# Design review: a nanobody against an Exophiala ABM domain protein

The starting design was a 125-residue nanobody (VHH) that had no reliably predicted position on its target, an ABM domain-containing protein from Exophiala. Every structure and binding effect described here was computed, and none was measured.

Target sequence, possibly one domain of the protein: MPIPVLVTVYPESDKVSRVEELVKWVTEEVRKNEPAVSDYRSYEGRGDEPEHTVFMIFFHIENEEELHKRKSLPHHQHIAKVTDEEQLMRRPLKYVVLNGLTQWSR

Starting nanobody: QVQLQESGGGTVQPGGSLKLSCSAAPELIYIIGVMGWFRQAPGQEREFVAGIFLLGGRTYYADSVKGRFTISRDNAMNAVYLQMNSVKAEDTAVYYCAANMIADEEALKKGRRYWGQGTQVTVSS

Co-folded model of the target and the binder:
């Protein structure tokens, strides 16, 4: 059963545009290089304050072993390095593995 | 906010053993590449003790603890352990858990790291 995952990204207030570029870049890398990932989508979330912008990324992944392996992949290591070097984040990424509760669509 | 939490510190006799634990918040286990331990004695700089890659489990150690300390991991428990054997007086220090997202030995030793609060280990007769 594919596992639904939510990742929340917390850019520094003056780094939002730069982090948006990286979210777009990594989205394409995941499409090309992570066949275990499906139903991938990302959103910019605006908080109560303009400086509290987040990005939210939802996807499904085949199993938890594949989720653990992602961090060693070149594009994820690249993001880790750039994030550190450019001091892009106000707090670490938040990874939440989800359990399905309810869903419907029109 | 506390992202890494150490436990297991205490007093131990020279030649004895002690096991330290470090738990990572659940959201961190999918992004952390390396974890490990540092220590700081009074009046000294914080020094590297041991590290482990969370994928694959390769370990590395400071020369001063090789053969006496063993680092291990339990990914299911979001935990890393430091087994301290044959302890010496010079092992007395506050022990800190550390982590880095970059899966690289030098990133743990020298990079920008997440830190725990520390746990005291005292070696005394």
């Amino acid at each position: 059963m594919p596992i639904p995952v939510l990742v929340t990204v917390y850019p520094e207030s003056d780094k939002v545009s730069r982090v948006e570029e990286l979210v777009k870049w990594v989205t394409e890398e995941v499409r090309k290089n992570e066949p275990a990932v499906s139903d991938y989508r990302s959103y910019e979330g605006r908080g109560d304050e303009p400086e509290h912008t987040v990005f939210m990324i939802f996807f499904h992944i085949e199993n938890e072993e594949e989720l653990h392996k992602r961090k060693s992949l070149p594009h994820h290591q690249h993001i880790a390095k750039v994030t550190d070097e450019e001091q892009l984040m106000r707090r670490p990424l938040k990874y939440v593995v989800l359990n399905g509760l309810t869903q419907w669509s029109r | 906010q506390v992202q890494l939490q150490e436990s297991g510190g205490g007093t131990v006799q020279p030649g004895g053993s002690l096991k330290l634990s470090c738990s990572a918040a659940p959201e961190l286990i999918y992004i952390i590449g390396v974890m490990g331990w540092f220590r700081q004695a009074p009046g000294q700089e914080r020094e590297f003790v041991a590290g482990i890659f969370l994928l694959g489990g390769r370990t590395y150690y400071a020369d001063s603890v090789k053969g006496r300390f063993t680092i291990s991991r339990d990914n299911a428990m979001n935990a890393v352990y430091l087994q301290m054997n044959s302890v010496k007086a010079e092992d007395t220090a506050v022990y800190y858990c550390a982590a880095n997202m970059i899966a690289d030995e030098e990133a743990l030793k020298k990079g920008r790291r997440y830190w725990g609060q520390g746990t005291q280990v005292t070696v005394s007769s």

Residues are numbered sequentially along each chain, not by an antibody scheme. Target residues are always labelled as such, and all others belong to the binder. Each step modified the best design so far, called the current lead, and was compared with it.

## Step 1: A103→G

A103 in CDR3 had no assignable contacts, since the binder's placement was uncertain. Glycine came out behind in the prediction and was dropped. The placement stayed unresolved, so contacts could not explain the loss.

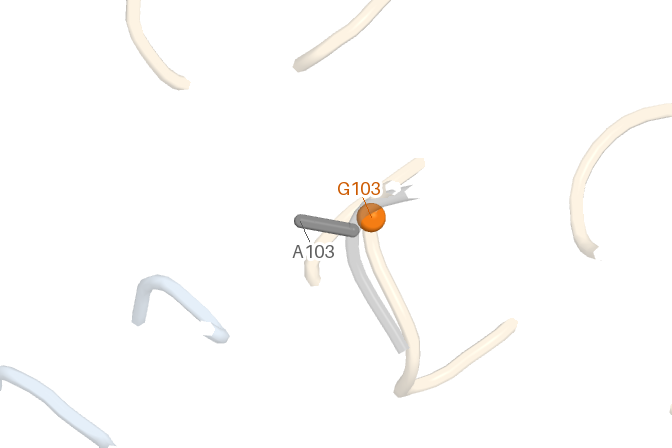
A103→G with the old binder laid onto the new pose, the old side chain gray and the new orange; target residues, blue in close-ups, are too distant to appear here. These views use one predicted model apiece and draw its polar contacts as dashes; some don't hold up in repeat predictions, and the text doesn't count them.

## Step 2: Y30→V/Y114→M

Two tyrosines with no known partners were replaced, Y30 in CDR1 and Y114 in CDR3. The pair was predicted to be harmful and was discarded. No dependable pose emerged, and neither change could be singled out.

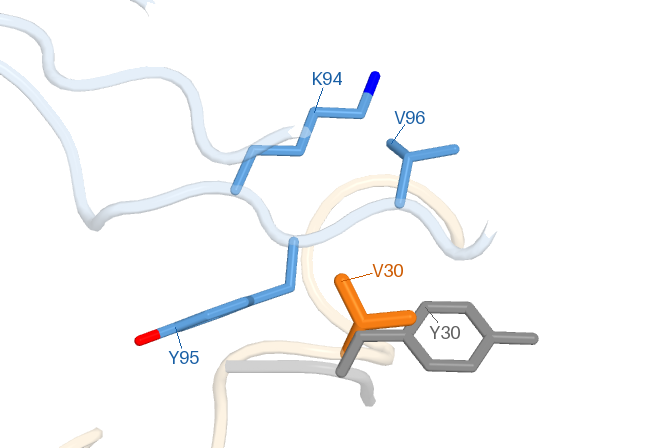
Y30→V with target K94, Y95 and V96, the old binder laid onto the new pose.

## Step 3: L54→Q

L54 in CDR2, also without defined contacts, became a polar glutamine. The change was predicted to be harmless but brought no gain, so leucine stayed. Where the binder sat remained unclear.

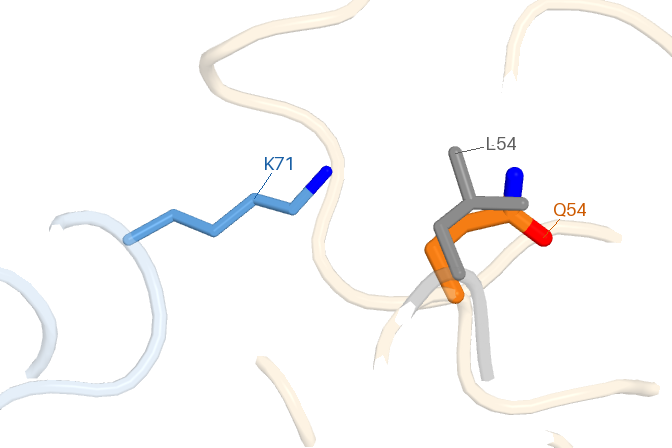
L54→Q with target K71.

## Step 4: L28→Y

L28 in CDR1 likewise had no established partner. With tyrosine there, the design came out far ahead in the prediction and became the current lead. It now had a defined pose, with Y28 resting on target loop residues P92 and L93. Tyrosine may have suited this patch better than the branched, purely hydrophobic leucine, helping CDR1 settle beside the adjoining target strand.

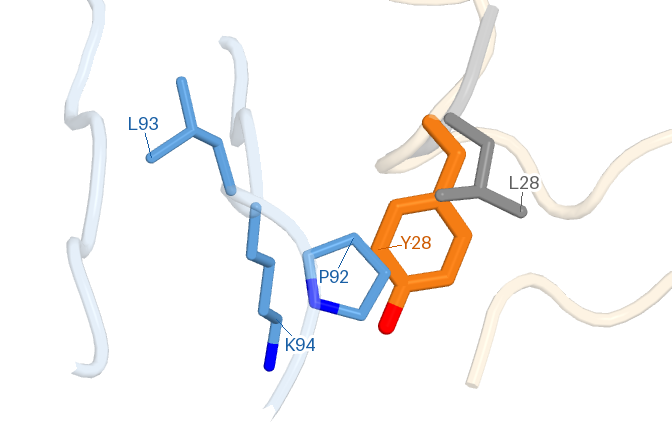
L28→Y with target P92, L93 and K94.

## Step 5: E27→M/I102→F

E27 in CDR1 lay against target K94 and shared a backbone-to-backbone hydrogen bond with target Y95. I102 in CDR3 touched target helix residues A80 and K81. The double variant was expected to be a much weaker binder and was set aside. It no longer had a clear pose. Removing a negative charge beside a lysine or crowding the helix with a ring could each have contributed.

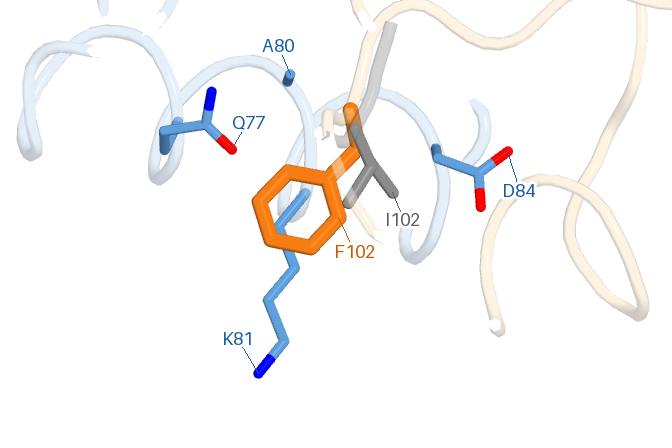
I102→F with target Q77, A80, K81 and D84.

## Step 6: I102→Y

This time I102, seated on target A80 and K81, changed alone. Tyrosine was predicted to be very harmful, and isoleucine was retained. The ring touched the same two residues, and N100 and the R112 backbone gained hydrogen bonds to target D84. However, the backbone hydrogen bonds from A76 to target H68 and from M101 to target Q77 disappeared, as did the L55 contact with target K69. The larger side chain probably shifted the binder on the helices.

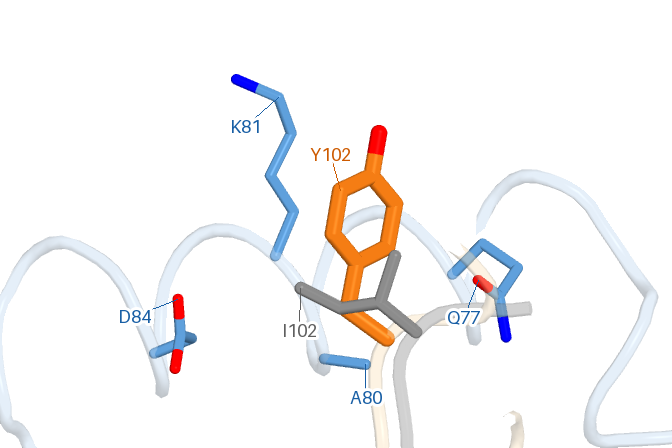
I102→Y with target Q77, A80, K81 and D84.

## Step 7: L55→P

L55 in CDR2 leaned on target K69. Proline came out far behind in the prediction and was not kept. It met target K71 and S72 instead, while Y28 lost touch with target L93. Proline restricts the backbone and lacks an amide hydrogen, so it may have reshaped CDR2 and disturbed the wider fit.

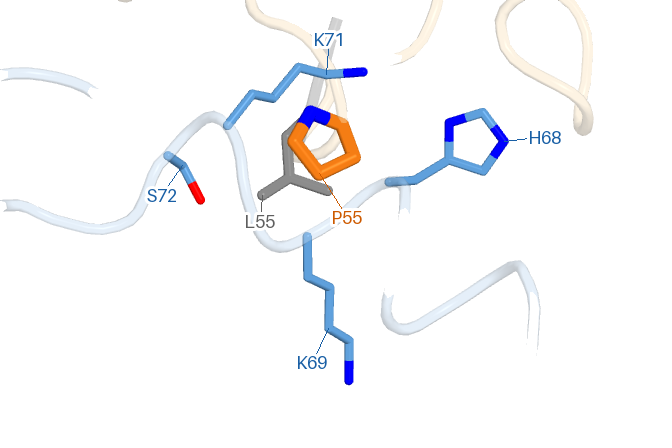
L55→P with target H68, K69, K71 and S72.

## Step 8: I29→Y

I29 in CDR1 contacted target H68 and hydrogen-bonded through its backbone to target K71. The tyrosine variant was expected to be a weaker binder, leaving the current lead unchanged. Y29 still touched target H68, but its backbone bond was gone, and framework residues A76 and M77 both lost their contacts with that histidine. The ring probably took up room that these neighbours needed.

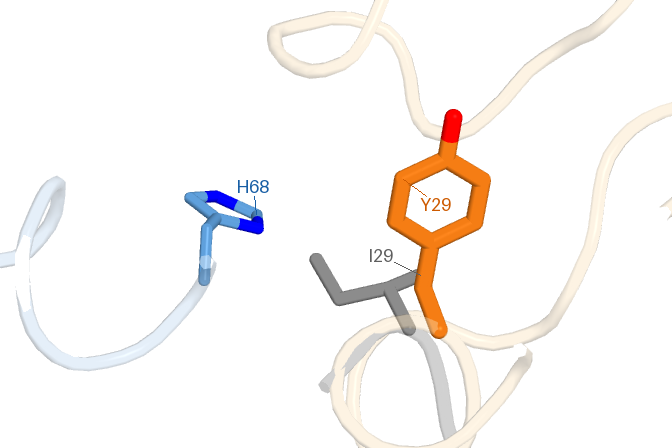
I29→Y with target H68.

## Step 9: G33→A

G33 in CDR1 only grazed target K71. Adding a methyl group was predicted to be helpful, and alanine joined the current lead. A33 made light contact with target K71 and Q77, and A103 now rested against target Q77 as well. The benefit may have been indirect, with a small but less flexible residue steadying the loops.

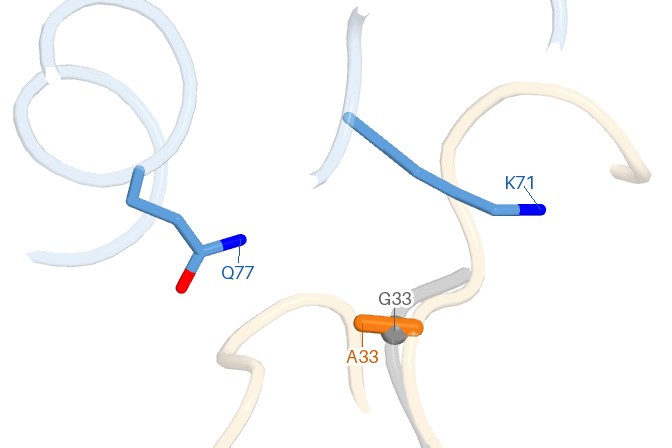
G33→A with target K71 and Q77.

## Step 10: Y30→V

Y30 hydrogen-bonded to target E64 and nestled among target helix residues E64, L67 and H68 and target strand residues Y95 and V97. Valine came out behind in the prediction, so tyrosine stayed. V30 reached only target L67 and Y95, and I29 lost its contact with target H68. Valine has no hydroxyl for the glutamate and was apparently too short to fill the space between helix and strand.

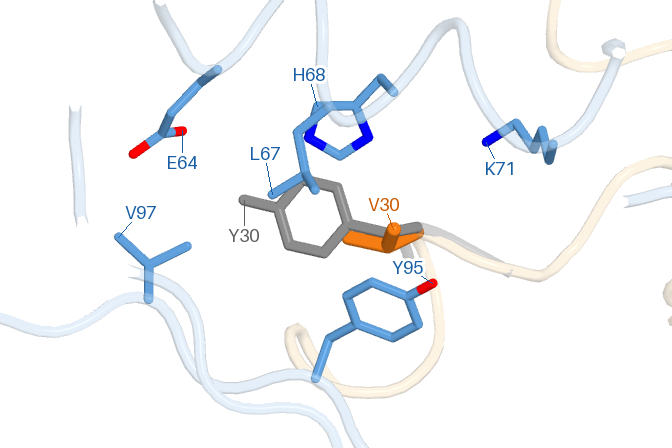
Y30→V with target E64, L67, H68, K71, Y95 and V97.

## Step 11: I31→Y/A33→L

In CDR1, I31 sat against target L93 and Y95, while A33 brushed target K71 and Q77. Enlarging both was predicted to be very harmful, and neither change was kept. Y31 added target P92 to its contacts, L33 pressed on target K71 and S72, and L55 also reached target K71. Meanwhile M101 left target P92 and A103 left target Q77. Extra bulk may have displaced CDR3, though the two changes were not tested separately.

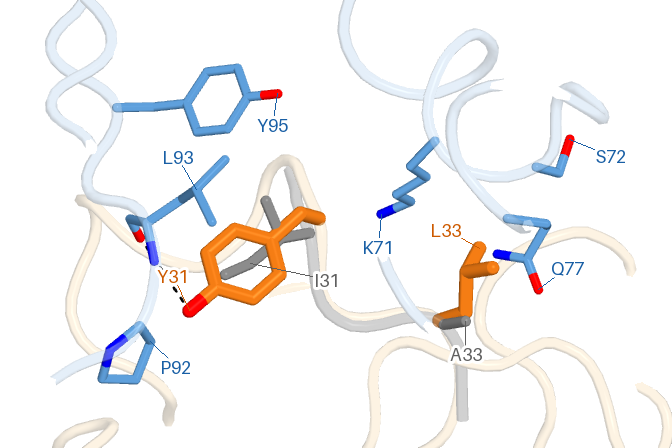
I31→Y/A33→L with target K71, S72, Q77, P92, L93 and Y95.

## Step 12: Y28→M

Y28, covering target P92 and L93, was exchanged for methionine. The result was expected to be a weaker binder and was dropped. M28 held only target P92, and A103 lost its contact with target Q77. This flexible hydrophobic chain seemed to support the pose less well than tyrosine.

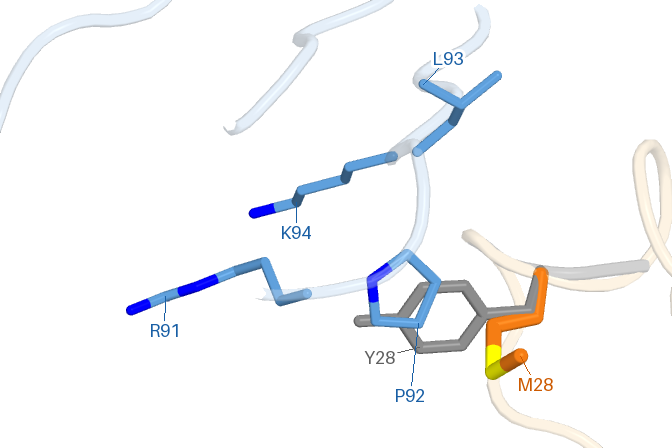
Y28→M with target R91, P92, L93 and K94.

## Step 13: L55→N/D104→E

L55 touched target K69, whereas D104 in CDR3 had no lasting contact with the target. Together the changes came out ahead in the prediction, and both were carried forward. N55 lay against target S72 and hydrogen-bonded to it and to the backbone of target H68. E104 formed a salt bridge with target K81. The amide plausibly suited this polar helix surface, and glutamate's extra methylene probably brought its charge within reach of the lysine. How the gain divided between them was unknown.

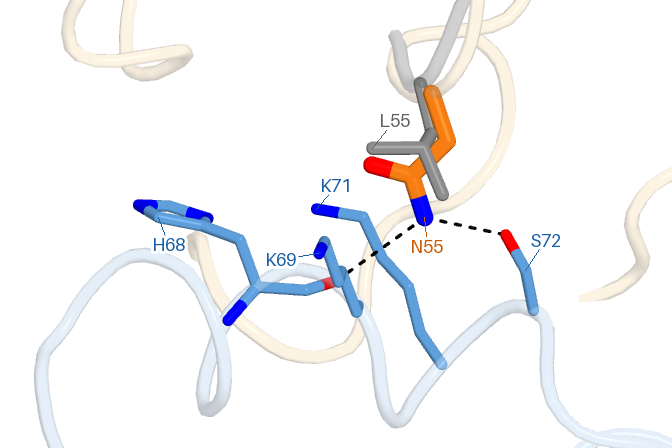
L55→N with target H68, K69, K71 and S72.

## Step 14: L54→Y

L54 made only glancing contact with target K71. The tyrosine variant was expected to be a much weaker binder and was discarded. Y54 lay on target H68 and K71, and A76 gained packing against target H68, but N55 lost both hydrogen bonds and A103 parted from target Q77. The ring's new contacts likely came at the expense of more valuable ones next door.

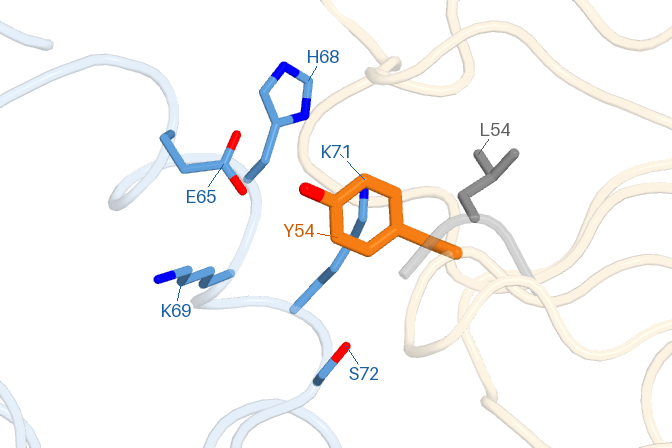
L54→Y with target E65, H68, K69, K71 and S72.

## Step 15: I31→E

I31, against target L93 and Y95, became a charged glutamate. This was predicted to be harmless, with no advantage, and isoleucine stayed. E31 preserved both contacts and added a hydrogen bond to target Y95, which may have just offset the cost of partly shielding a charge from water.

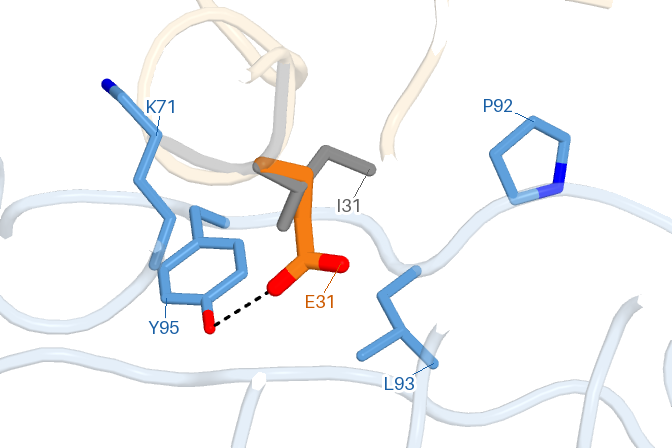
I31→E with target K71, P92, L93 and Y95.

## Step 16: Y28→Q

Glutamine replaced the Y28 ring that rested on target P92 and L93. The variant came out about level in the prediction, and tyrosine was retained. Q28 only skimmed those residues, so close aromatic packing was apparently dispensable in this background. Tyrosine and glutamine both have a polar tip, unlike leucine and methionine, but the contacts did not show whether that mattered.

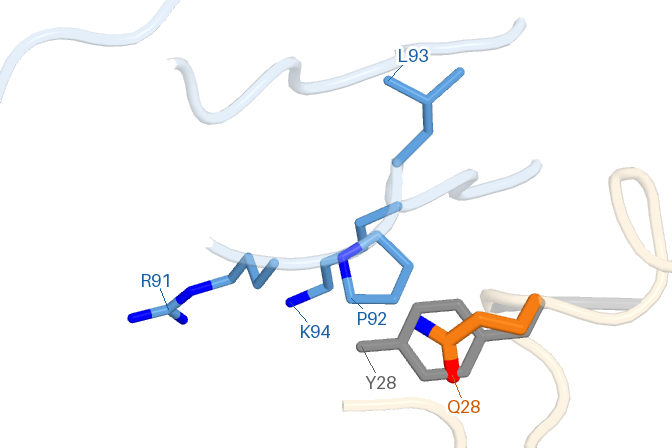
Y28→Q with target R91, P92, L93 and K94.

## Step 17: Y114→F

Y114 lay against target P92. Removing its hydroxyl was predicted to be harmless but no improvement, so the current lead stood. F114 made the same contact, suggesting that the ring was sufficient for it.

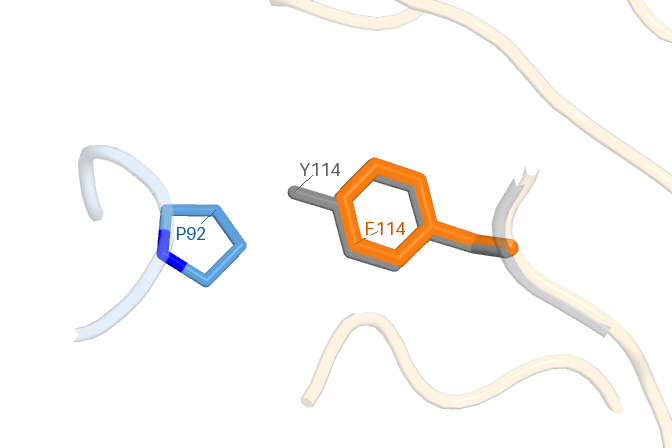
Y114→F with target P92.

## Step 18: Y28→H/I102→F

Y28 contacted target P92 and L93, and I102 fitted against target A80, K81 and D84. The pair came out far behind in the prediction and was not adopted. H28 kept only faint contact with its two partners, F102 held only target K81, and A103 lost target Q77. Neither change was isolated, although the result for I102→Y alone made a ring at 102 the likelier cause.

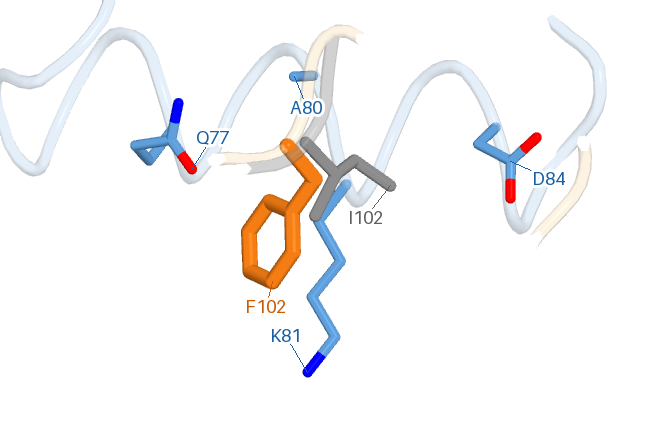
I102→F with target Q77, A80, K81 and D84.

## The final design: L28→Y/G33→A/L55→N/D104→E

The best design was the one reached in step 13. It was expected to be a far stronger binder than the starting nanobody, and its interface was predicted with confidence.

Final sequence: QVQLQESGGGTVQPGGSLKLSCSAAPEYIYIIAVMGWFRQAPGQEREFVAGIFLNGGRTYYADSVKGRFTISRDNAMNAVYLQMNSVKAEDTAVYYCAANMIAEEEALKKGRRYWGQGTQVTVSS

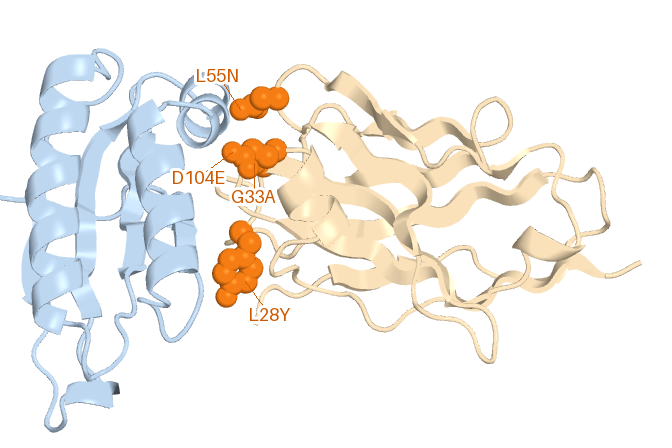
The whole final complex, with the target pale blue, the binder pale orange and the side chains that differ from the start as orange spheres.

## What this target wants from a binder

The predictions favored a CDR1 that spanned the target's helix and strand. Y30 was central, with a ring for broad packing and a hydroxyl for target E64. Backbone hydrogen bonds tied E27 to target Y95, and I29 and I32 to target K71. Isoleucine was preferred over tyrosine at 29, where framework A76 and M77 also met target H68. Position 28, beside target P92 and L93, did best with tyrosine or glutamine, and position 33 with alanine. Position 31 accepted isoleucine or glutamate.

In CDR2 and CDR3, the predictions favored N55 and E104, tested only together: a small amide for target H68 and S72, and a long acidic side chain for target K81. Position 102 was best as isoleucine against target A80, K81 and D84. Around it, the M101 and A103 backbones bonded to target Q77, and R112 formed a salt bridge with target D84. Either tyrosine or phenylalanine served at 114, which shared target P92 with V2, Y28 and M101.

The predictions argued against aromatic rings at 29, 54 and 102, proline at 55, valine at 30, methionine at 28, and enlarging 31 and 33 together. Several of these gained contacts locally while breaking others nearby, so the favored side chains were those that fitted without disturbing their neighbours' packing and hydrogen bonds.